Side-chain changes in a minibinder against a STAS-like domain

The target is a STAS-like domain-containing protein from Bacteroidales.

Target sequence: MVFTIATDYSIVTGLRHCDVSECSGEDFYHKKLNQAFAEAYQEKDKLTLVLDGVLGGYTPSFLDEAIGNLVYDFGLKTVKQYLEIVSRRESQWLVLINERTYPTWEERRKNGNKPMVTDNHPAWYRLTDEGLVCKVWLQK

Starting binder: NDEKEILAILLIIYLKILIEELKRDNLSEEDRHELIQMFKRAIKELKKALREMNGGDYDDDDFDFDDIFEEFEKFQN

Backbone model:
């Protein structure tokens, strides 16, 4: 299953949170990435997330928030099993994600340090001990 | 040529959007820094696209980016 940010979400991406920019990492996670990943998880398929093609590139905060929330809701082991990230023109994003986002957010998840929510979002998926659950986990 | 011209036009529009985002009063220092870095990358891509439109046969001074650069400099101080 392939998701290309530039064509399936937006050719322009913003900052970390909805309260400071449009097309933020928070917005992308709740609007697109969570559902796409949950579908791949349920189908026992890999989600291939293509970063190439976005105009002007990314901020580190955008990618950190989007992928970090995925780690928070599913756990790092599951994310690494079902997510493949492709960034052919800008390999620095793979380094950022593997060396900072993955370990930082796995620690955050283990400590119960909830993500910040700056807008109200529809229900999203989290992997719990009782399986995949879809509800509103956090409110603004 | 048409592909590079379209890319250049999109990058100019994108740069103008970034300037408007930099004018926001609620930016953290980290958000401002990240926007400045995005602006710098987009400028480099725009210059590359413009050089490639004529197969590298154009003068860098033919393009008037002074308005964009002048406005951007306001946010680096």
């Amino acid at each position: 299953m392939v998701f290309t940010i530039a064509t399936d979400y937006s050719i322009v991406t913003g900052l970390r949170h909805c309260d400071v920019s449009e097309c933020s990492g928070e917005d992308f996670y709740h609007k697109k990435l969570n559902q796409a990943f949950a579908e791949a998880y349920q189908e026992k398929d890999k989600l291939t997330l293509v970063l190439d093609g976005v105009l002007g590139g990314y901020t580190p905060s955008f990618l950190d928030e989007a992928i970090g929330n995925l780690v928070y809701d599913f756990g790092l082991k599951t994310v690494k099993q079902y997510l493949e990230i492709v960034s052919r023109r800008e390999s620095q994003w793979l380094v950022l994600i593997n060396e900072r986002t993955y370990p930082t957010w796995e620690e955050r998840r283990k400590n119960g340090n909830k993500p910040m929510v700056t807008d109200n979002h529809p229900a999203w998926y989290r992997l719990t001990d009782e399986g995949l659950v879809c509800k509103v986990w956090l409110q603004k | 040529n048409d592909e590079k011209e379209i890319l250049a036009i999109l990058l100019i529009i994108y740069l103008k959007i970034l300037i408007e985002e930099l004018k926001r009063d609620n930016l953290s220092e980290e958000d401002r820094h990240e926007l400045i870095q995005m602006f710098k990358r987009a400028i480099k891509e725009l210059k590359k696209a413009l050089r490639e439109m004529n197969g590298g046969d154009y003068d860098d001074d033919d393009f008037d980016f002074d308005d964009i650069f002048e406005e951007f400099e306001k946010f680096q101080n």

All structures and effects described here come from computation, not from laboratory measurement.

The first candidate is E21->N + R41->M + E45->D. In the starting binder, our first parent, E21 on helix 1 grazes target V20 and S21. On helix 2, R41 hydrogen-bonds to the backbone of target Y58, and E45 sits near the like-charged target E90. The combination is predicted to impair binding and is dropped. It yields no reliable bound structure. Methionine cannot replace arginine's hydrogen bond and aspartate keeps the negative charge, but no single change can be blamed.

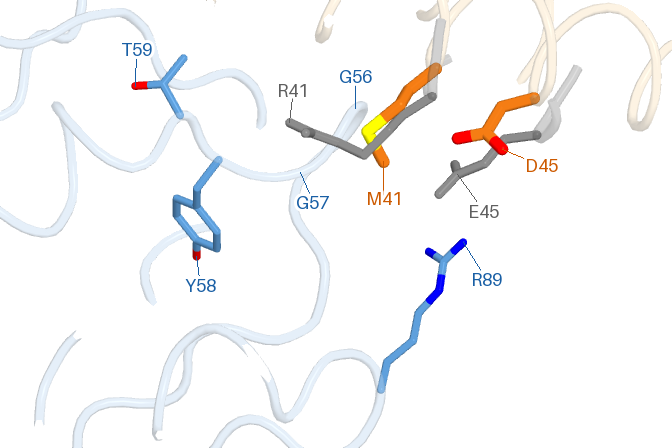
R41->M and E45->D beside target G56 to T59 and R89, with old side chains gray, new ones orange and target residues blue. Only one of the repeated predictions is pictured each time, with dashes for its possible hydrogen bonds; some don't hold up in repeat predictions, and the text doesn't count them.

E34->T replaces a helix 2 glutamate that lies against target T59, P60 and S61 and hydrogen-bonds to both the side chain and backbone of S61. Computed binding is about the same, so the parent stays. Threonine keeps only the P60 contact and the binder shifts, losing contacts with target L55 and D19. New ones probably compensate, including binder L27 against target L15 and a salt bridge from binder E30 to target R100.

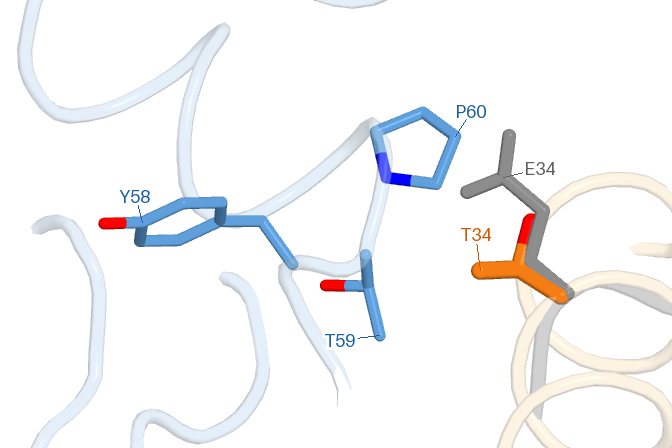
E34->T near target Y58, T59 and P60, with the old binder overlaid on the new pose.

L27->Q alters a binder loop residue that brushes target L15. This is expected to reduce affinity and is not kept. The binder can no longer be placed with confidence. So light a contact hardly explains that, though leucine may also help shape the loop.

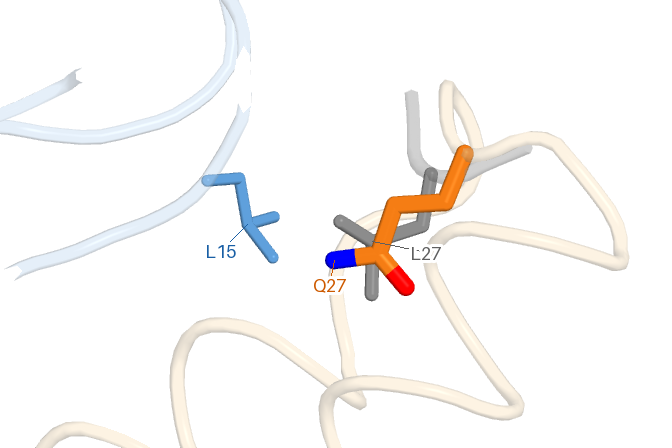
L27->Q next to target L15.

L10->G removes a helix 1 side chain that just reaches target L55. Computed binding goes down, leaving the parent in place. No dependable pose emerges, plausibly because glycine both strips away nonpolar surface and loosens the helix.

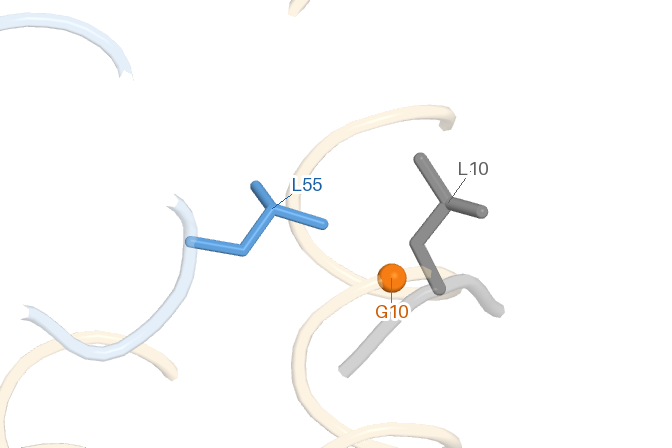
L10->G next to target L55.

D31->P changes a helix 2 aspartate resting against target L15. The prediction is impaired binding, and aspartate stays. The bound arrangement is uncertain, but proline lacks a backbone NH and may distort the helix where it meets the target.

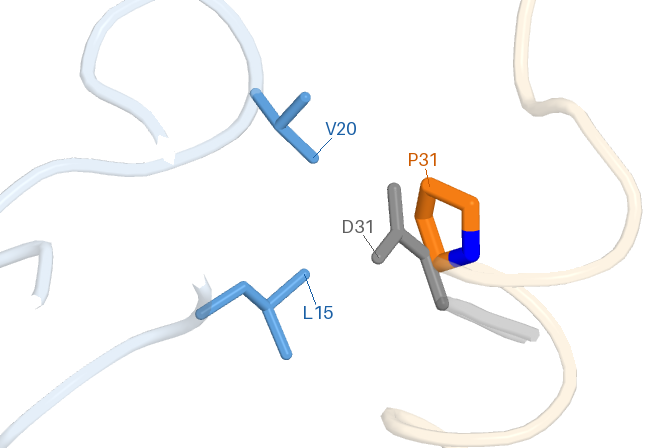
D31->P with target L15 and V20.

In L10->N + N26->S, the binder's leucine lightly touches target L55 and its loop asparagine hydrogen-bonds to the backbone of target D19. The pair is expected to reduce affinity and is discarded. Without a trustworthy complex, two explanations remain open: position 10 may need a nonpolar side chain, as the glycine result suggests, or serine may be too short to reach D19.

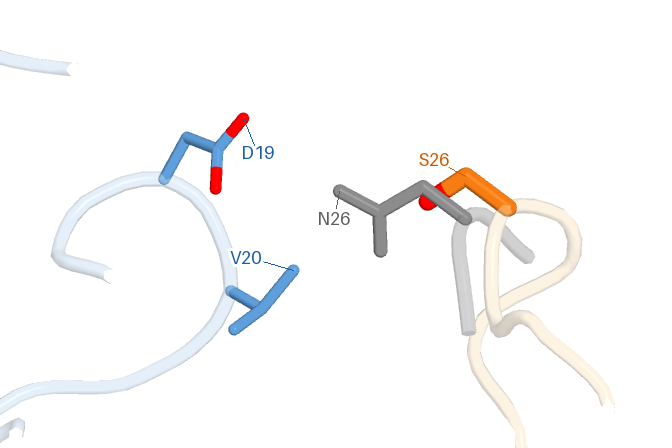
N26->S beside target D19 and V20.

E30->W + D31->H changes neighbors on helix 2, where E30 skims target S61 and D31 leans on target L15. Computed binding drops, and neither change is kept. The new contacts cannot be assigned. Two rings may crowd this spot, or the binder may miss the aspartate, which the proline candidate also lacks.

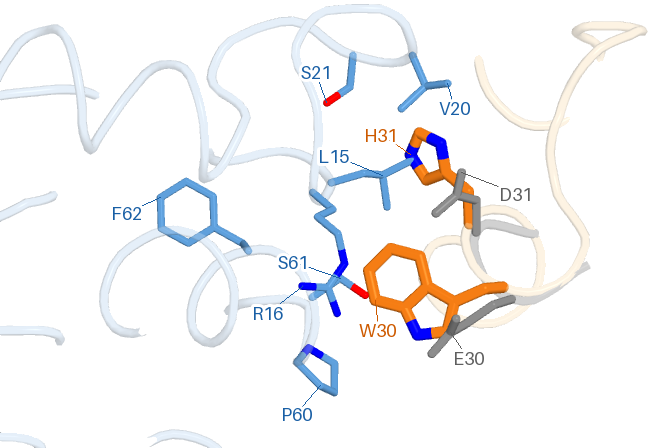
E30->W and D31->H overlaid on the parent's pose, with target L15, R16, V20, S21 and P60 to F62.

Next is L7->P + E34->D + E45->M. Binder L7 makes glancing contact with target L55, E34 hydrogen-bonds to target S61, and E45 lies near target E90. Together they are predicted to impair binding, so the parent stands. There is no convincing pose to inspect. Proline within helix 1 is a natural suspect, although the shorter aspartate could also fall short of S61.

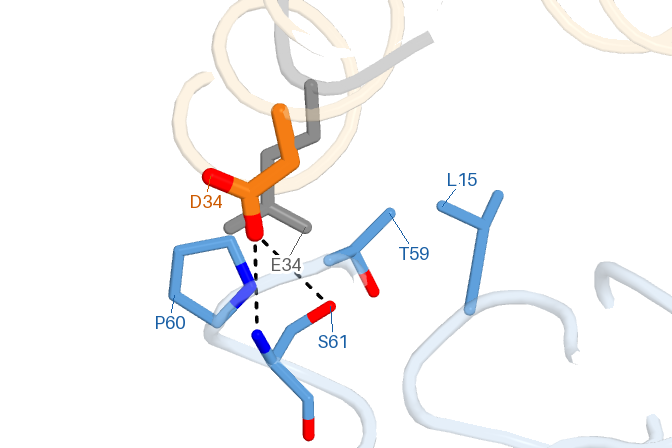
E34->D among target L15, T59, P60 and S61.

M38->L + E45->I replaces two helix 2 residues, the methionine touching target T59 and the glutamate near target E90. Computed binding goes up, and this becomes the parent. L38 meets target G57, I45 grazes target G56, and binder R41 gains contact with target W93, while binder R24 loses its hydrogen bond to the backbone of target D19. Relief of charge repulsion and a better fit by leucine are both plausible, and this candidate cannot separate them.

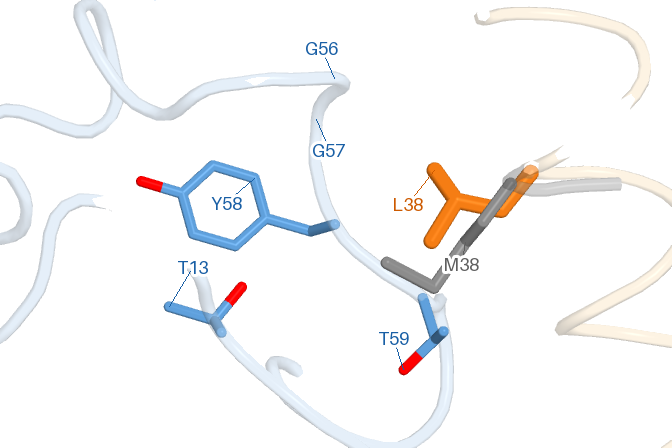
M38->L with target T13 and G56 to T59.

L10->I swaps in an isomer where the new parent's leucine sits against target L55. The change is expected to enhance affinity and is carried forward. Isoleucine itself only brushes target I11 and L55, but the contacts around it rearrange. Binder L7 settles onto target L55, E21 meets target S21, and Y14 trades its contacts with target L55 and G56 for a hydrogen bond to the backbone of target T13. Binder L38 leaves target G57. The benefit may come from reseating helix 1 while keeping position 10 nonpolar.

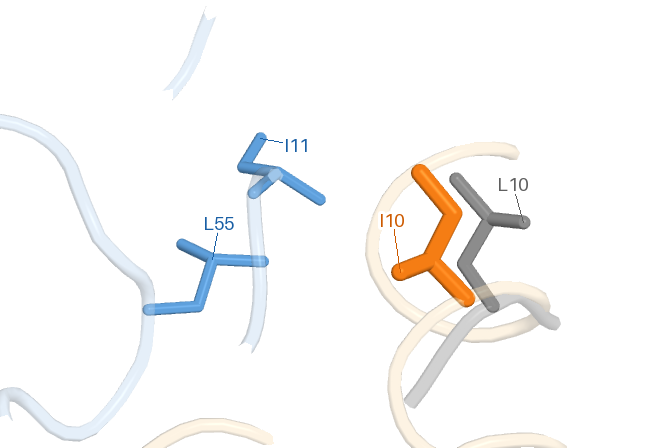
L10->I near target I11 and L55, with the old binder overlaid on the new pose.

E21->I + L38->M follows. In the parent, E21 touches target S21 and hydrogen-bonds to the backbone of target E22, while L38 contacts target G14 and T59. Computed binding falls, so the pair is set aside. I21 still touches S21 but cannot form the hydrogen bond, and M38 lies against target Y58 and T59. The cost could be that lost bond or the greater flexibility of methionine.

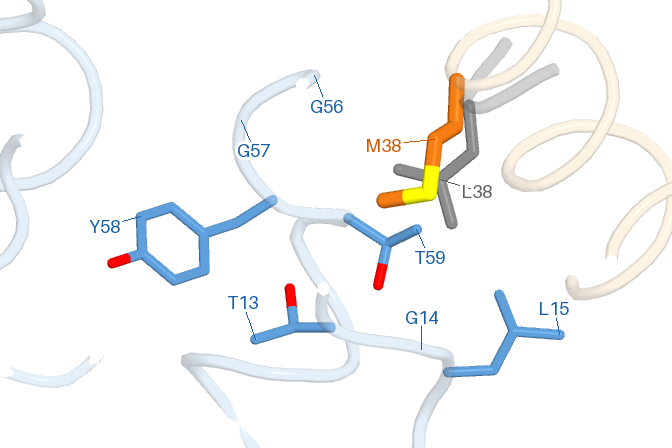
L38->M with target T13 to L15 and G56 to T59.

E21->H + E34->L + I45->H changes the binder's hydrogen-bond partners for target E22 and S61, plus an isoleucine at the edge of target L55 and G56. This is expected to reduce affinity sharply and is rejected. No reliable complex is obtained. Leucine cannot bond to S61, but threonine lost those bonds at no evident cost, so the damage may reflect several disruptions at once.

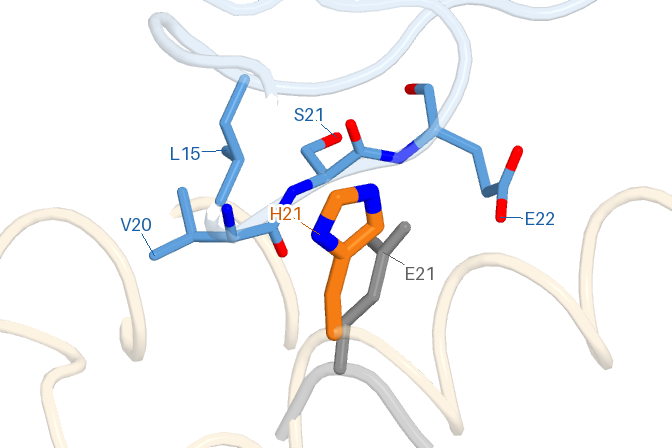
E21->H overlaid on the parent's pose, with target L15, V20, S21 and E22.

Y14->H + E21->I + F63->K spans three helices. Binder Y14 contacts target V12 and bonds to the T13 backbone, E21 engages target S21 and E22, and F63 on helix 3 has no consistent target contact. The set is predicted to improve binding and becomes the parent. H14 keeps V12 and I21 keeps S21, both without the hydrogen bonds, and K63 stays off the interface. Binder I10 now rests on target I11 and I45 on target L55, while R24 loosens its hold on target D19 and V20. Closer nonpolar packing may outweigh the lost bonds, though no one change can take the credit. Since I21 is tolerated here, suspicion for the E21->I + L38->M result leans toward methionine.

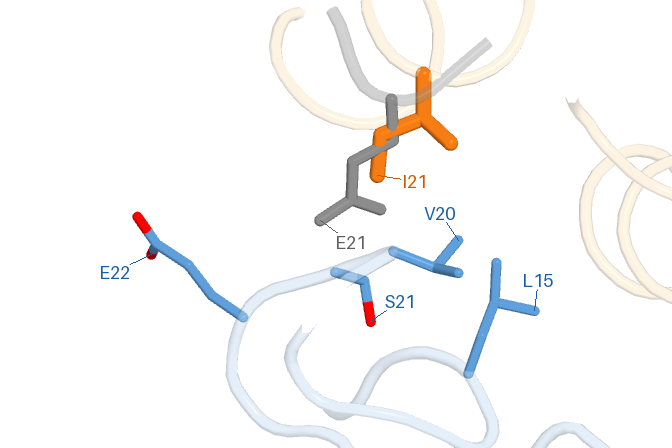
E21->I beside target L15, V20, S21 and E22.

R24->F + L38->H replaces a loop arginine bonded to the backbone of target V20 and the leucine lying against target T59. Computed binding goes down steeply, and the parent is retained. The pose is too uncertain to read. Phenylalanine's side chain cannot donate that hydrogen bond, and polar histidine may fit poorly where leucine and methionine both pack.

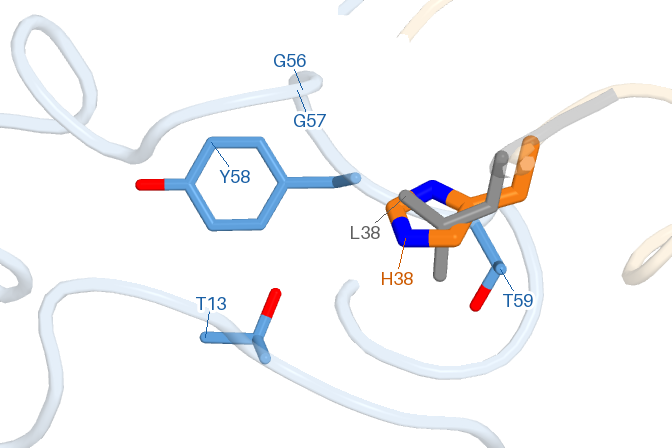
L38->H with target T13 and G56 to T59.

D2->N removes a charge at the start of helix 1, where the binder makes no lasting target contact. Predicted affinity is essentially unchanged, and the change is not adopted. Asparagine also stays clear of the target. A salt bridge appears between binder E30 and target R16, without evident benefit.

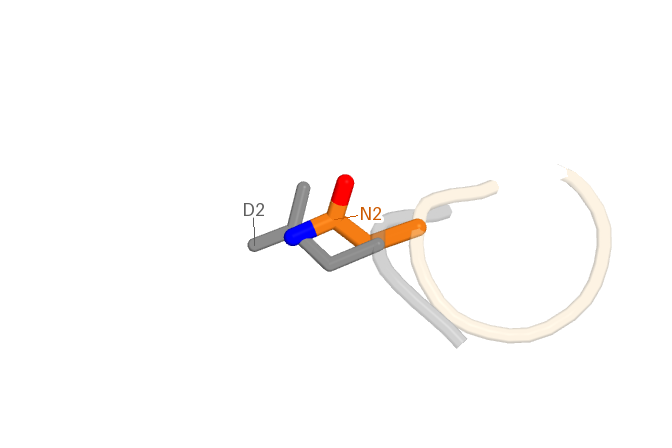
D2->N, with no target residue near enough to draw.

L15->Q changes the binder's own L15, a helix 1 residue with no regular target partner. It is predicted to impair binding severely, so leucine stays. Glutamine finds no partner either, yet binder I10, L11 and H14 lose their respective contacts with target I11, L55 and V12. Helix 2 meanwhile gains contacts with target L55, Y58 and W93. The leucine probably supports the binder's fold and so holds helix 1 in position.

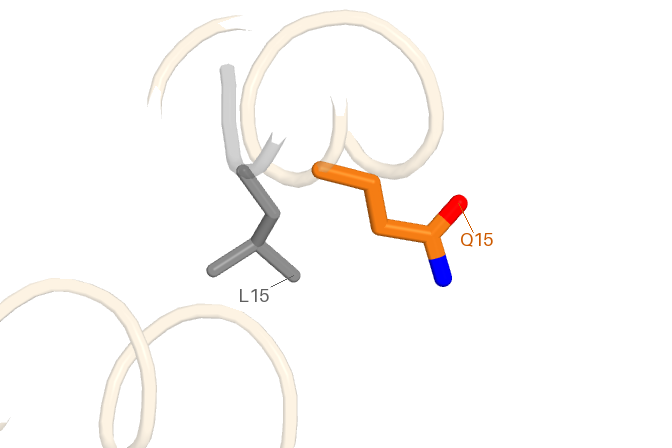
Binder L15->Q, with the old binder overlaid on the new pose and no target residue near enough to draw.

The best design overall carries L10->I + Y14->H + E21->I + M38->L + E45->I + F63->K. Its computed binding is far better than that of the starting binder, and its interface is modelled with confidence.

Final binder: NDEKEILAIILIIHLKILIEILKRDNLSEEDRHELIQLFKRAIKILKKALREMNGGDYDDDDKDFDDIFEEFEKFQN

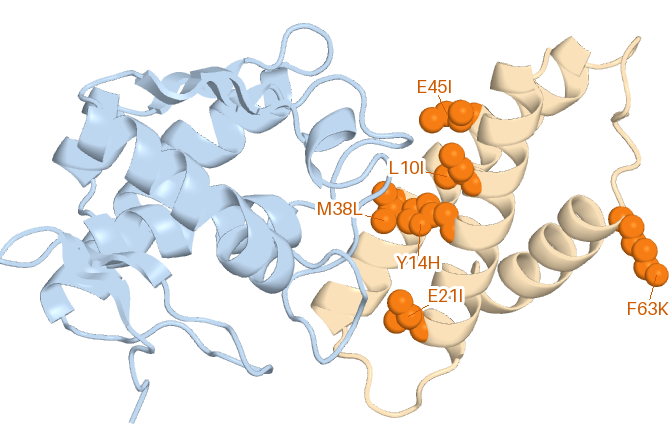
The final complex, with the target pale blue, the binder pale orange and side chains that differ from the start as orange spheres.

For this target, the predictions favor a nonpolar patch around target I11 and L55, supplied by binder L7, I10, L11 and I45. Isoleucine is preferred to leucine at position 10, and an uncharged side chain at 45 avoids placing an acid near target E90. Further along helix 1, a ring at 14 covers target V12 and isoleucine at 21 meets target S21. On helix 2, D31 and L35 rest against target L15, and leucine appears to be the best of the residues tried at 38, against target T59.

The polar contacts go mostly to exposed target backbone: binder R24 bonds to V20, R41 to G56 and Y58, and E34 to S61, whose side chain it also engages. Long hydrogen-bonding side chains suit these positions, although threonine at 34 is tolerated with a shifted pose. The predictions argue against proline or glycine in the contacting helices, and against glutamine in place of binder L15 or L27, however little those leucines touch the target. Histidine at 21, 31, 38 or 45 also merits caution, though each was tried only alongside other changes.